Designing a Minibinder Against an Actinomycete DUF2249 Protein

A phenylalanine on one of the target's helices is the landmark of this site, with a methionine beside it and acidic residues at the margins. The target is a DUF2249 domain-containing protein from Actinomycetes, and the binder has 94 residues. All structures here are computed, and every outcome is judged from those models rather than measured.

Target sequence: MSGTDTPGGPEQVVDTREPGAASCAMLTNDAVDALGVGASFLLVADHDPIALRFMLDAERPGSTRWQPVEDGPQRWQVRITRVA

Starting binder: EESKYEDIKAKIDQLLNQMPEEAAAKMKRIIKKYLKEVRRRARRHHHDDEDEDDDDDDDDDDDDHGISAAVLKQLLDIAEFRKYRAAKRRARRR

Initially, the binder's second helix lays I30, K33, Y34 and E37 against the target's F54. On its third helix, I78 meets target A51, L52 and M55, while F81 meets A25, M26, N29 and M55. Binder D77 hydrogen-bonds to target S23 and the backbone of C24 and A25, and binder R82 and R85 form salt bridges with target E59. Each candidate applies its changes to the running best, which begins as this design. Changed positions always belong to the binder.

1. The outcome of I to L at position 30, Y to R at 34 and D to Y at 77 is a large predicted loss of engagement. No reliable complex emerges. Arginine brings charge to the target's nonpolar I50, A51 and F54, and tyrosine replaces a compact hydrogen-bond acceptor; either could be responsible.

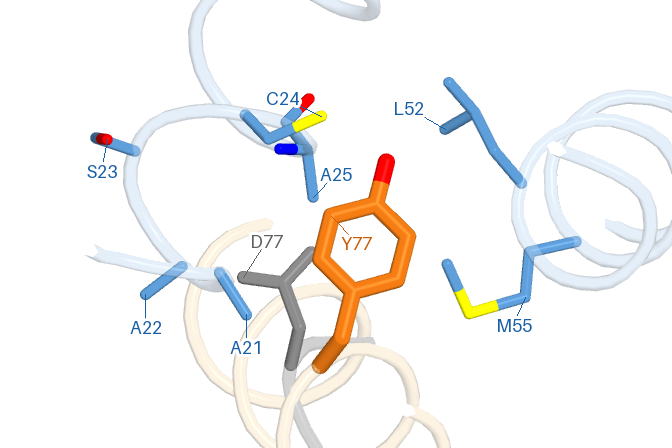
D to Y at 77 near target S23, C24 and A25, with the old side chain gray, the new one orange and target residues blue. In every panel, a dashed line is a polar contact in that particular model; the text goes by what most predictions agree on, which may be fewer bonds.

2. Changing I to L at position 78, F to L at 81 and R to W at 85 is a large loss for predicted binding. The binder cannot be placed with confidence. Both leucines remain hydrophobic but alter the shapes offered to target M55, and tryptophan cannot form the salt bridge to E59.

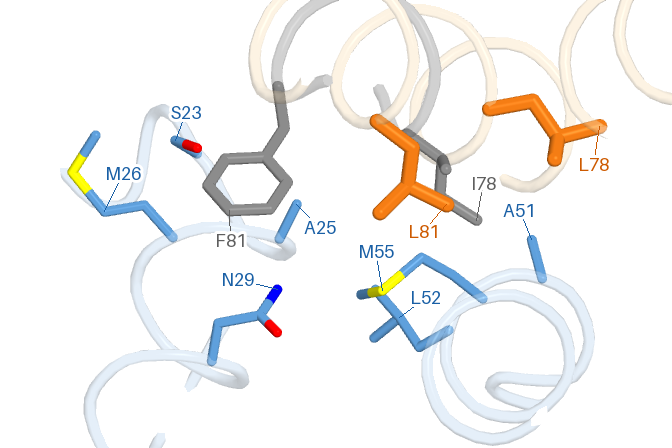
F to L at 81 and I to L at 78, with target A25, L52 and M55.

3. When K to D at position 26, I to F at 78 and R to H at 82 are applied, contact with the target should weaken sharply. The modelled arrangement is uncertain. Phenylalanine may be too bulky where isoleucine meets target A51, L52 and M55, and aspartate may be repelled by E59.

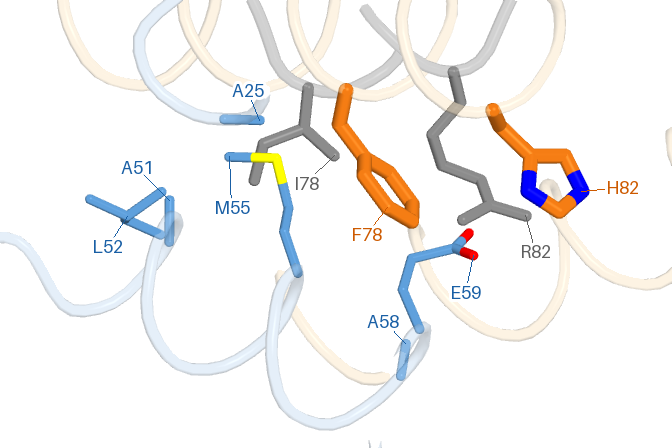
I to F at 78 and R to H at 82, with target L52, M55 and E59.

4. Grafting Y to W at position 34, D to V at 77 and F to E at 81 onto the running best greatly loosens its predicted grip. No dependable pose remains. Valine cannot accept aspartate's hydrogen bonds, and glutamate offers charge to the target's largely nonpolar A25, M26 and M55.

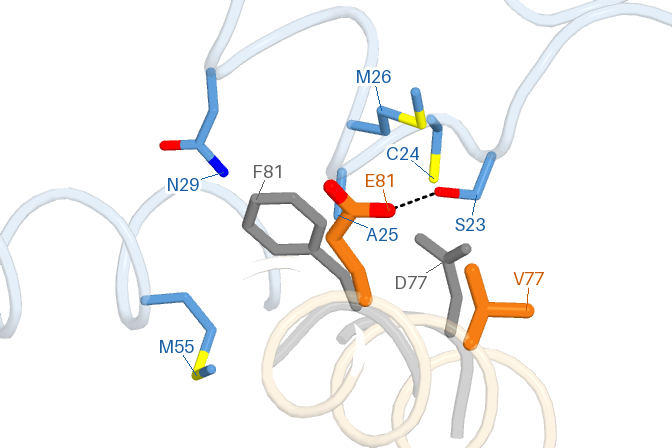
F to E at 81 and D to V at 77, with target S23, A25 and M26.

5. Introducing K to H at position 26, Y to H at 34 and F to W at 81 sharply decreases predicted affinity. Docking becomes uncertain. The last two positions keep rings, so aromatic character alone seems insufficient, although the change at 26 may also contribute.

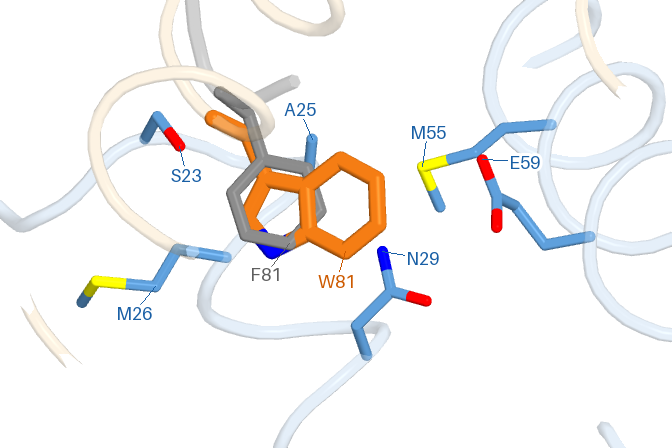
F to W at 81, with target A25, M26, N29 and M55.

6. For D to I at position 77, R to S at 82 and Y to R at 84, the expected effect on affinity is strongly detrimental. The model settles on no clear complex. The changes remove aspartate's hydrogen bonding, a salt bridge to target E59 and the ring resting on target M26.

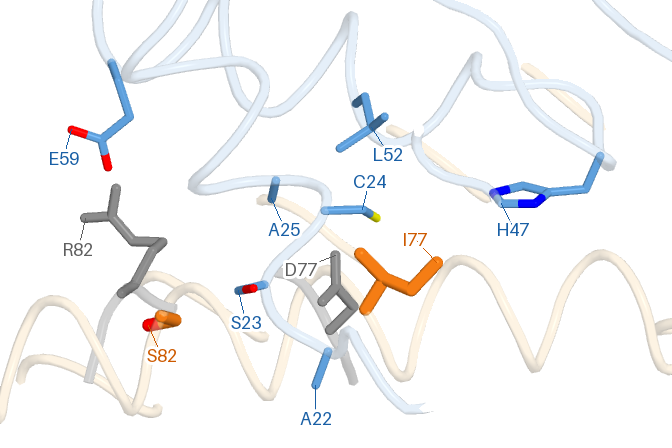
D to I at 77 and R to S at 82, with target S23, C24 and E59.

7. The outcome of Q to K at position 74, I to F at 78 and R to Y at 82 is a large predicted loss. Placement is again unreliable. Lysine puts charge beside target H47, and phenylalanine may once more crowd the space by L52.

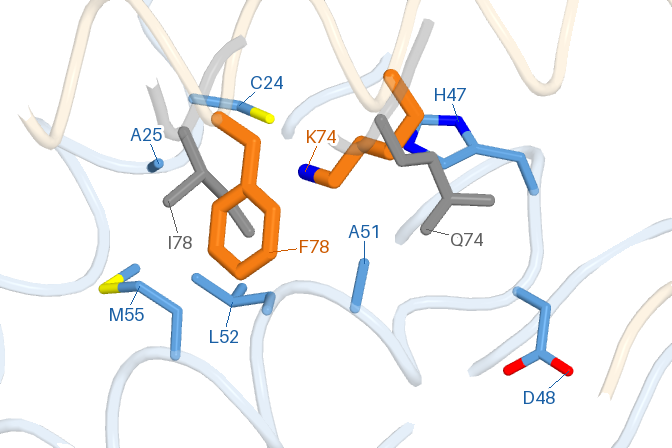
I to F at 78 and Q to K at 74, with target H47, A51 and L52.

8. Changing E to D at position 37, Q to S at 74 and F to Y at 81 is a heavy loss for modelled binding. These conservative changes yield no trustworthy pose. The shorter side chains may fall short of target F54 and H47, or the added hydroxyl may fit poorly.

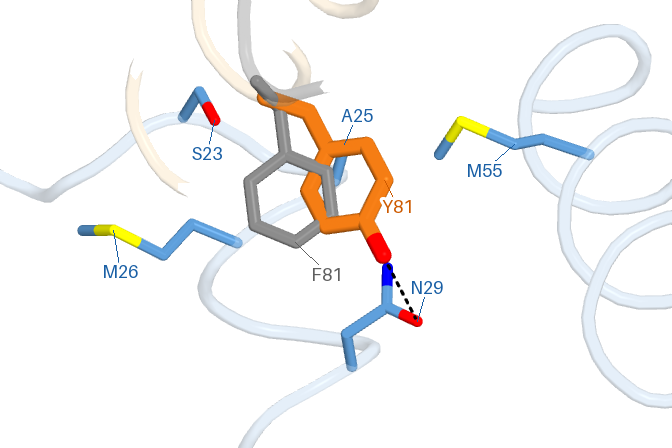
F to Y at 81, with target A25, M26 and N29.

9. When K to L at position 26, Q to H at 74 and D to N at 77 are applied, contact should weaken greatly. The complex is poorly defined. Asparagine keeps aspartate's size but not its charge, plausibly weakening the bonds to the target backbone, though its effect is not isolated.

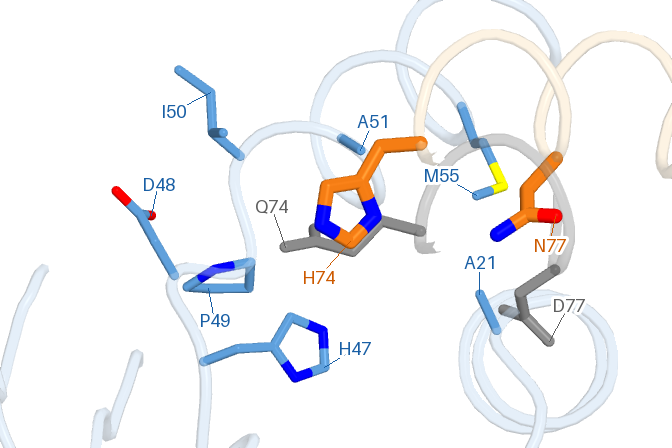
Q to H at 74 and D to N at 77, with target H47, D48 and A51.

10. Grafting K to E at position 26, I to T at 30 and R to S at 85 onto the running best greatly loosens its predicted grip. The binder shifts: E26 leaves target A58, T30 only grazes M55, and S85 scarcely reaches E59. Binder D77 also loses target S23. New contacts, including a salt bridge from binder K73 to target D46, apparently cannot compensate.

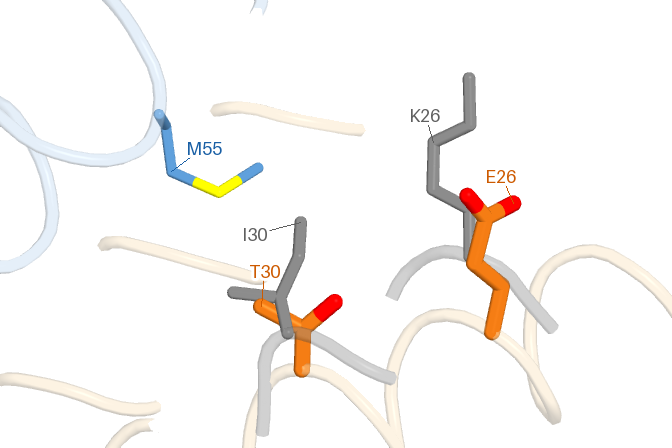
I to T at 30 and K to E at 26 near target M55, with the old binder laid onto the new pose.

11. Introducing K to E at position 26, K to M at 33 and E to G at 37 sharply decreases predicted affinity. No convincing pose is found. Glycine removes a side chain from target F54 and may destabilize the helix, while glutamate brings like charge near target E59.

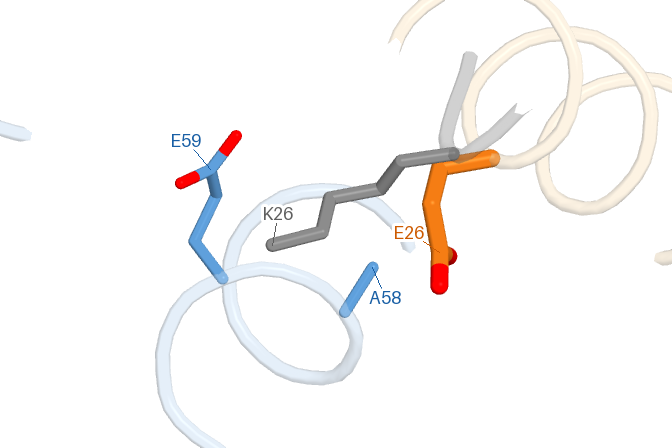
K to E at 26, with target A58 and E59.

12. For K to L at position 26, E to F at 37 and R to L at 82, the expected effect on affinity is strongly beneficial. L26 packs against target E59 as well as A58, and F37 reaches I50 as well as F54. L82 gives up the salt bridge and makes no stable contact. Elsewhere, binder Q74 gains target A51, while Y34 loses I50 and F81 loses M55. Broader nonpolar packing plausibly outweighs these losses, though L26 did not rescue candidate 9. This becomes the running best.

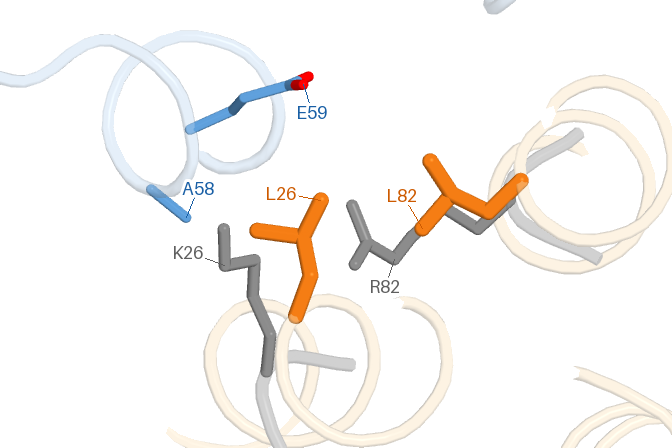
K to L at 26 and R to L at 82, with target A58 and E59.

13. The outcome of L to N at position 26, Y to R at 34 and F to M at 81 is a large predicted loss. The pose becomes uncertain. Polar side chains replace those packing on target A58 and F54, and the ring against M26 disappears.

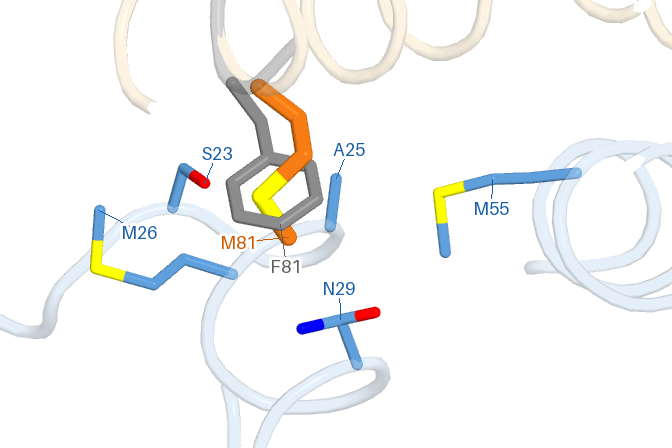
F to M at 81 near target A25, M26 and N29, with the variant laid onto the earlier pose.

14. Changing E to S at position 1, K to I at 32 and Y to F at 34 is a gain for predicted binding. Only position 34 touches the target, keeping A51 and F54 and regaining I50. A ring without a hydroxyl may suit this nonpolar patch, although the other changes could act indirectly. All three are carried forward.

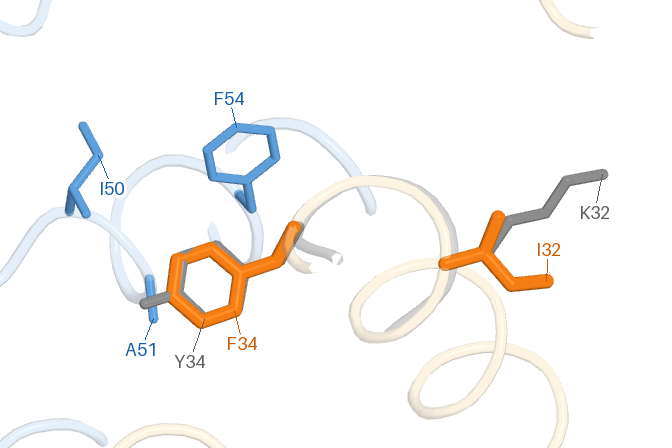
Y to F at 34 and K to I at 32, with target I50, A51 and F54.

15. When L to M at position 26, F to H at 81 and Y to M at 84 are applied, contact should weaken greatly. Methionine at 26 keeps leucine's partners, and H81 even adds a hydrogen bond to target N29. However, position 84 releases target M26, and binder Q74 loses its bond to the A51 backbone. Reduced nonpolar cover around target M26 is a possible cause.

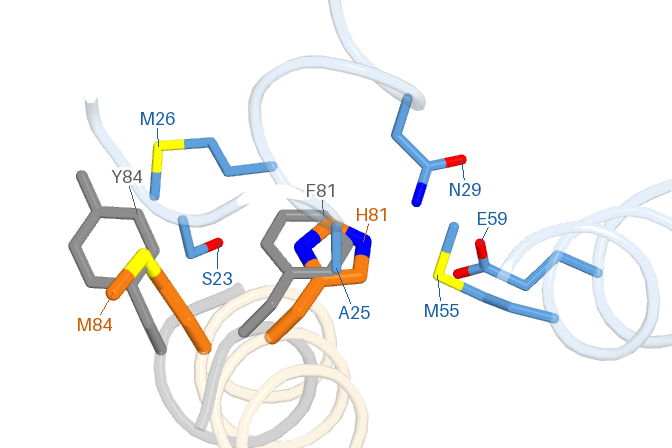
F to H at 81 and Y to M at 84, with target A25, M26 and N29.

16. Grafting R to K at position 40, I to V at 78 and R to K at 85 onto the running best loosens its predicted grip. Position 40 makes no lasting contact. The shorter valine loses target L52, while K85 retains N29 and E59 but lies near the like-charged R60. Poorer filling at 78 may outweigh new backbone hydrogen bonds from binder Q74 and D77.

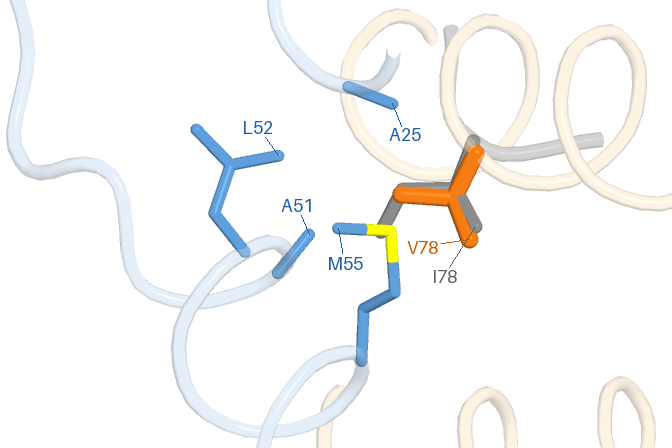
I to V at 78, with target A51, L52 and M55.

17. Introducing K to M at position 33, F to Y at 37 and F to M at 81 sharply decreases predicted affinity. Every previous partner is retained, and M81 adds target M55, so the contacts do not explain the result.

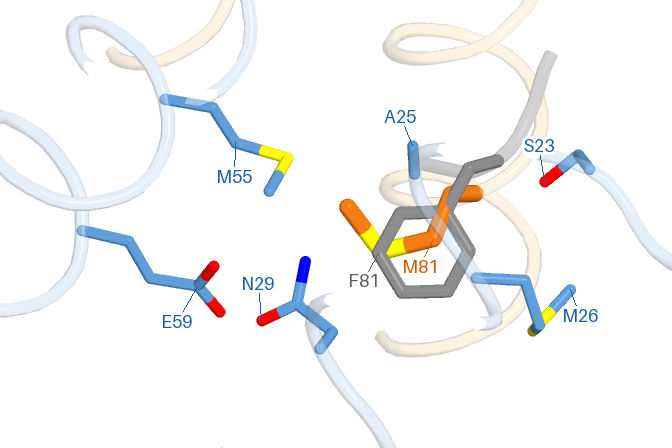
F to M at 81, with target M26, N29 and M55.

18. For D to E at position 77, F to V at 81 and R to Y at 85, the expected effect on affinity is strongly detrimental. E77 touches target S23 but loses the hydrogen bonds to it and to A25, suggesting that length matters. V81 adds target M55, and Y85 trades the E59 salt bridge for a hydrogen bond to D30. Binder Q74 again loses its bond to target A51.

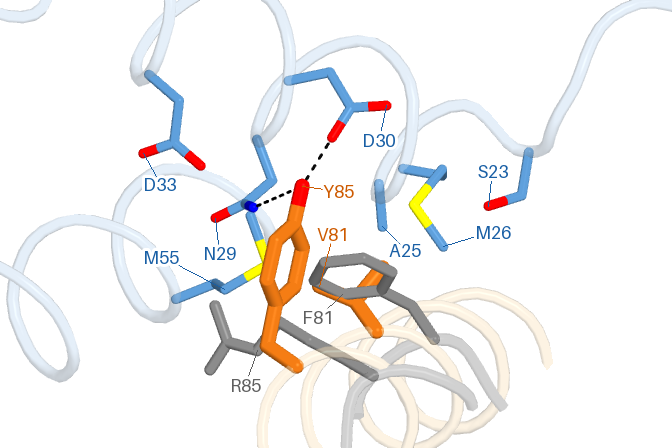
F to V at 81 and R to Y at 85, with target M26, N29 and D30.

19. The outcome of S to M at position 3, K to P at 33 and L to I at 75 is a predicted improvement. Proline, usually disruptive within a helix, still packs on target F54, and the other two positions make no steady contact. Binder I30 loses target A58. The contacts leave this gain unexplained, and all three changes are kept.

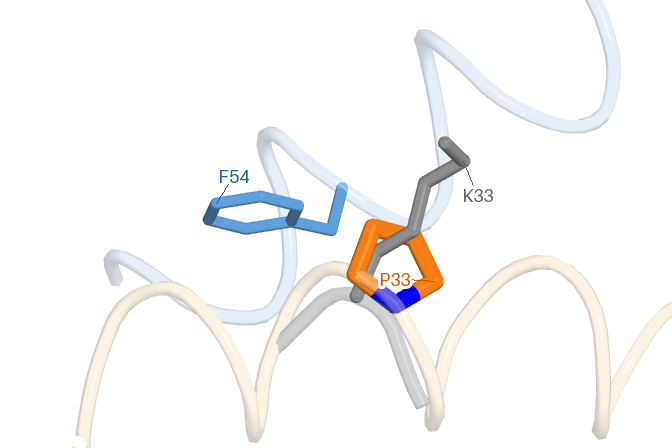
K to P at 33, with target F54.

The best design overall is candidate 19, which also carries the changes of candidates 12 and 14. Its interface is modelled with confidence, and it is predicted to bind far better than the start.

Final binder: SEMKYEDIKAKIDQLLNQMPEEAAALMKRIIIPFLKFVRRRARRHHHDDEDEDDDDDDDDDDDDHGISAAVLKQILDIAEFLKYRAAKRRARRR

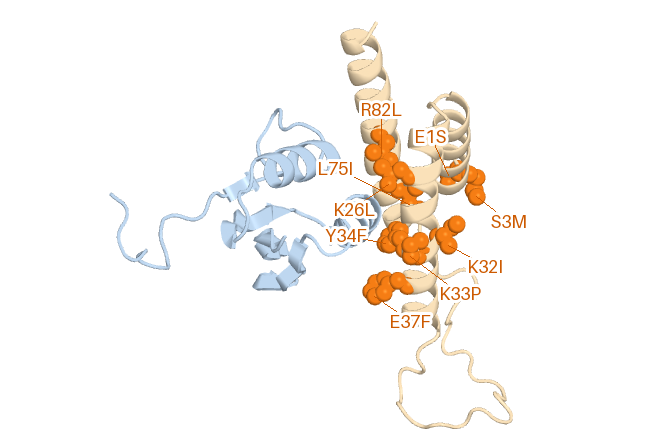
The final complex, with the target pale blue, the binder pale orange and side chains that differ from the start as orange spheres.

The predictions favor nonpolar cover around the target's I50, A51, F54, M55 and A58, supplied by binder L26, I30, P33, F34 and F37. On the third helix, they favor isoleucine at 78 reaching target L52, phenylalanine at 81 against A25, M26 and N29, and tyrosine at 84 against M26. The favored polar anchors are binder Q74 on the backbone of target D48, I50 and A51, binder D77 on S23 and A25, and binder R85 on N29 and E59. The salt bridge from position 82 appears dispensable.

The predictions disfavor acidic or small polar residues at 26, charge at 34, and replacement of Q74, D77, I78, F81 or R85, even by close relatives. Because every candidate combines several changes, these preferences are inferences from recurring patterns rather than isolated effects.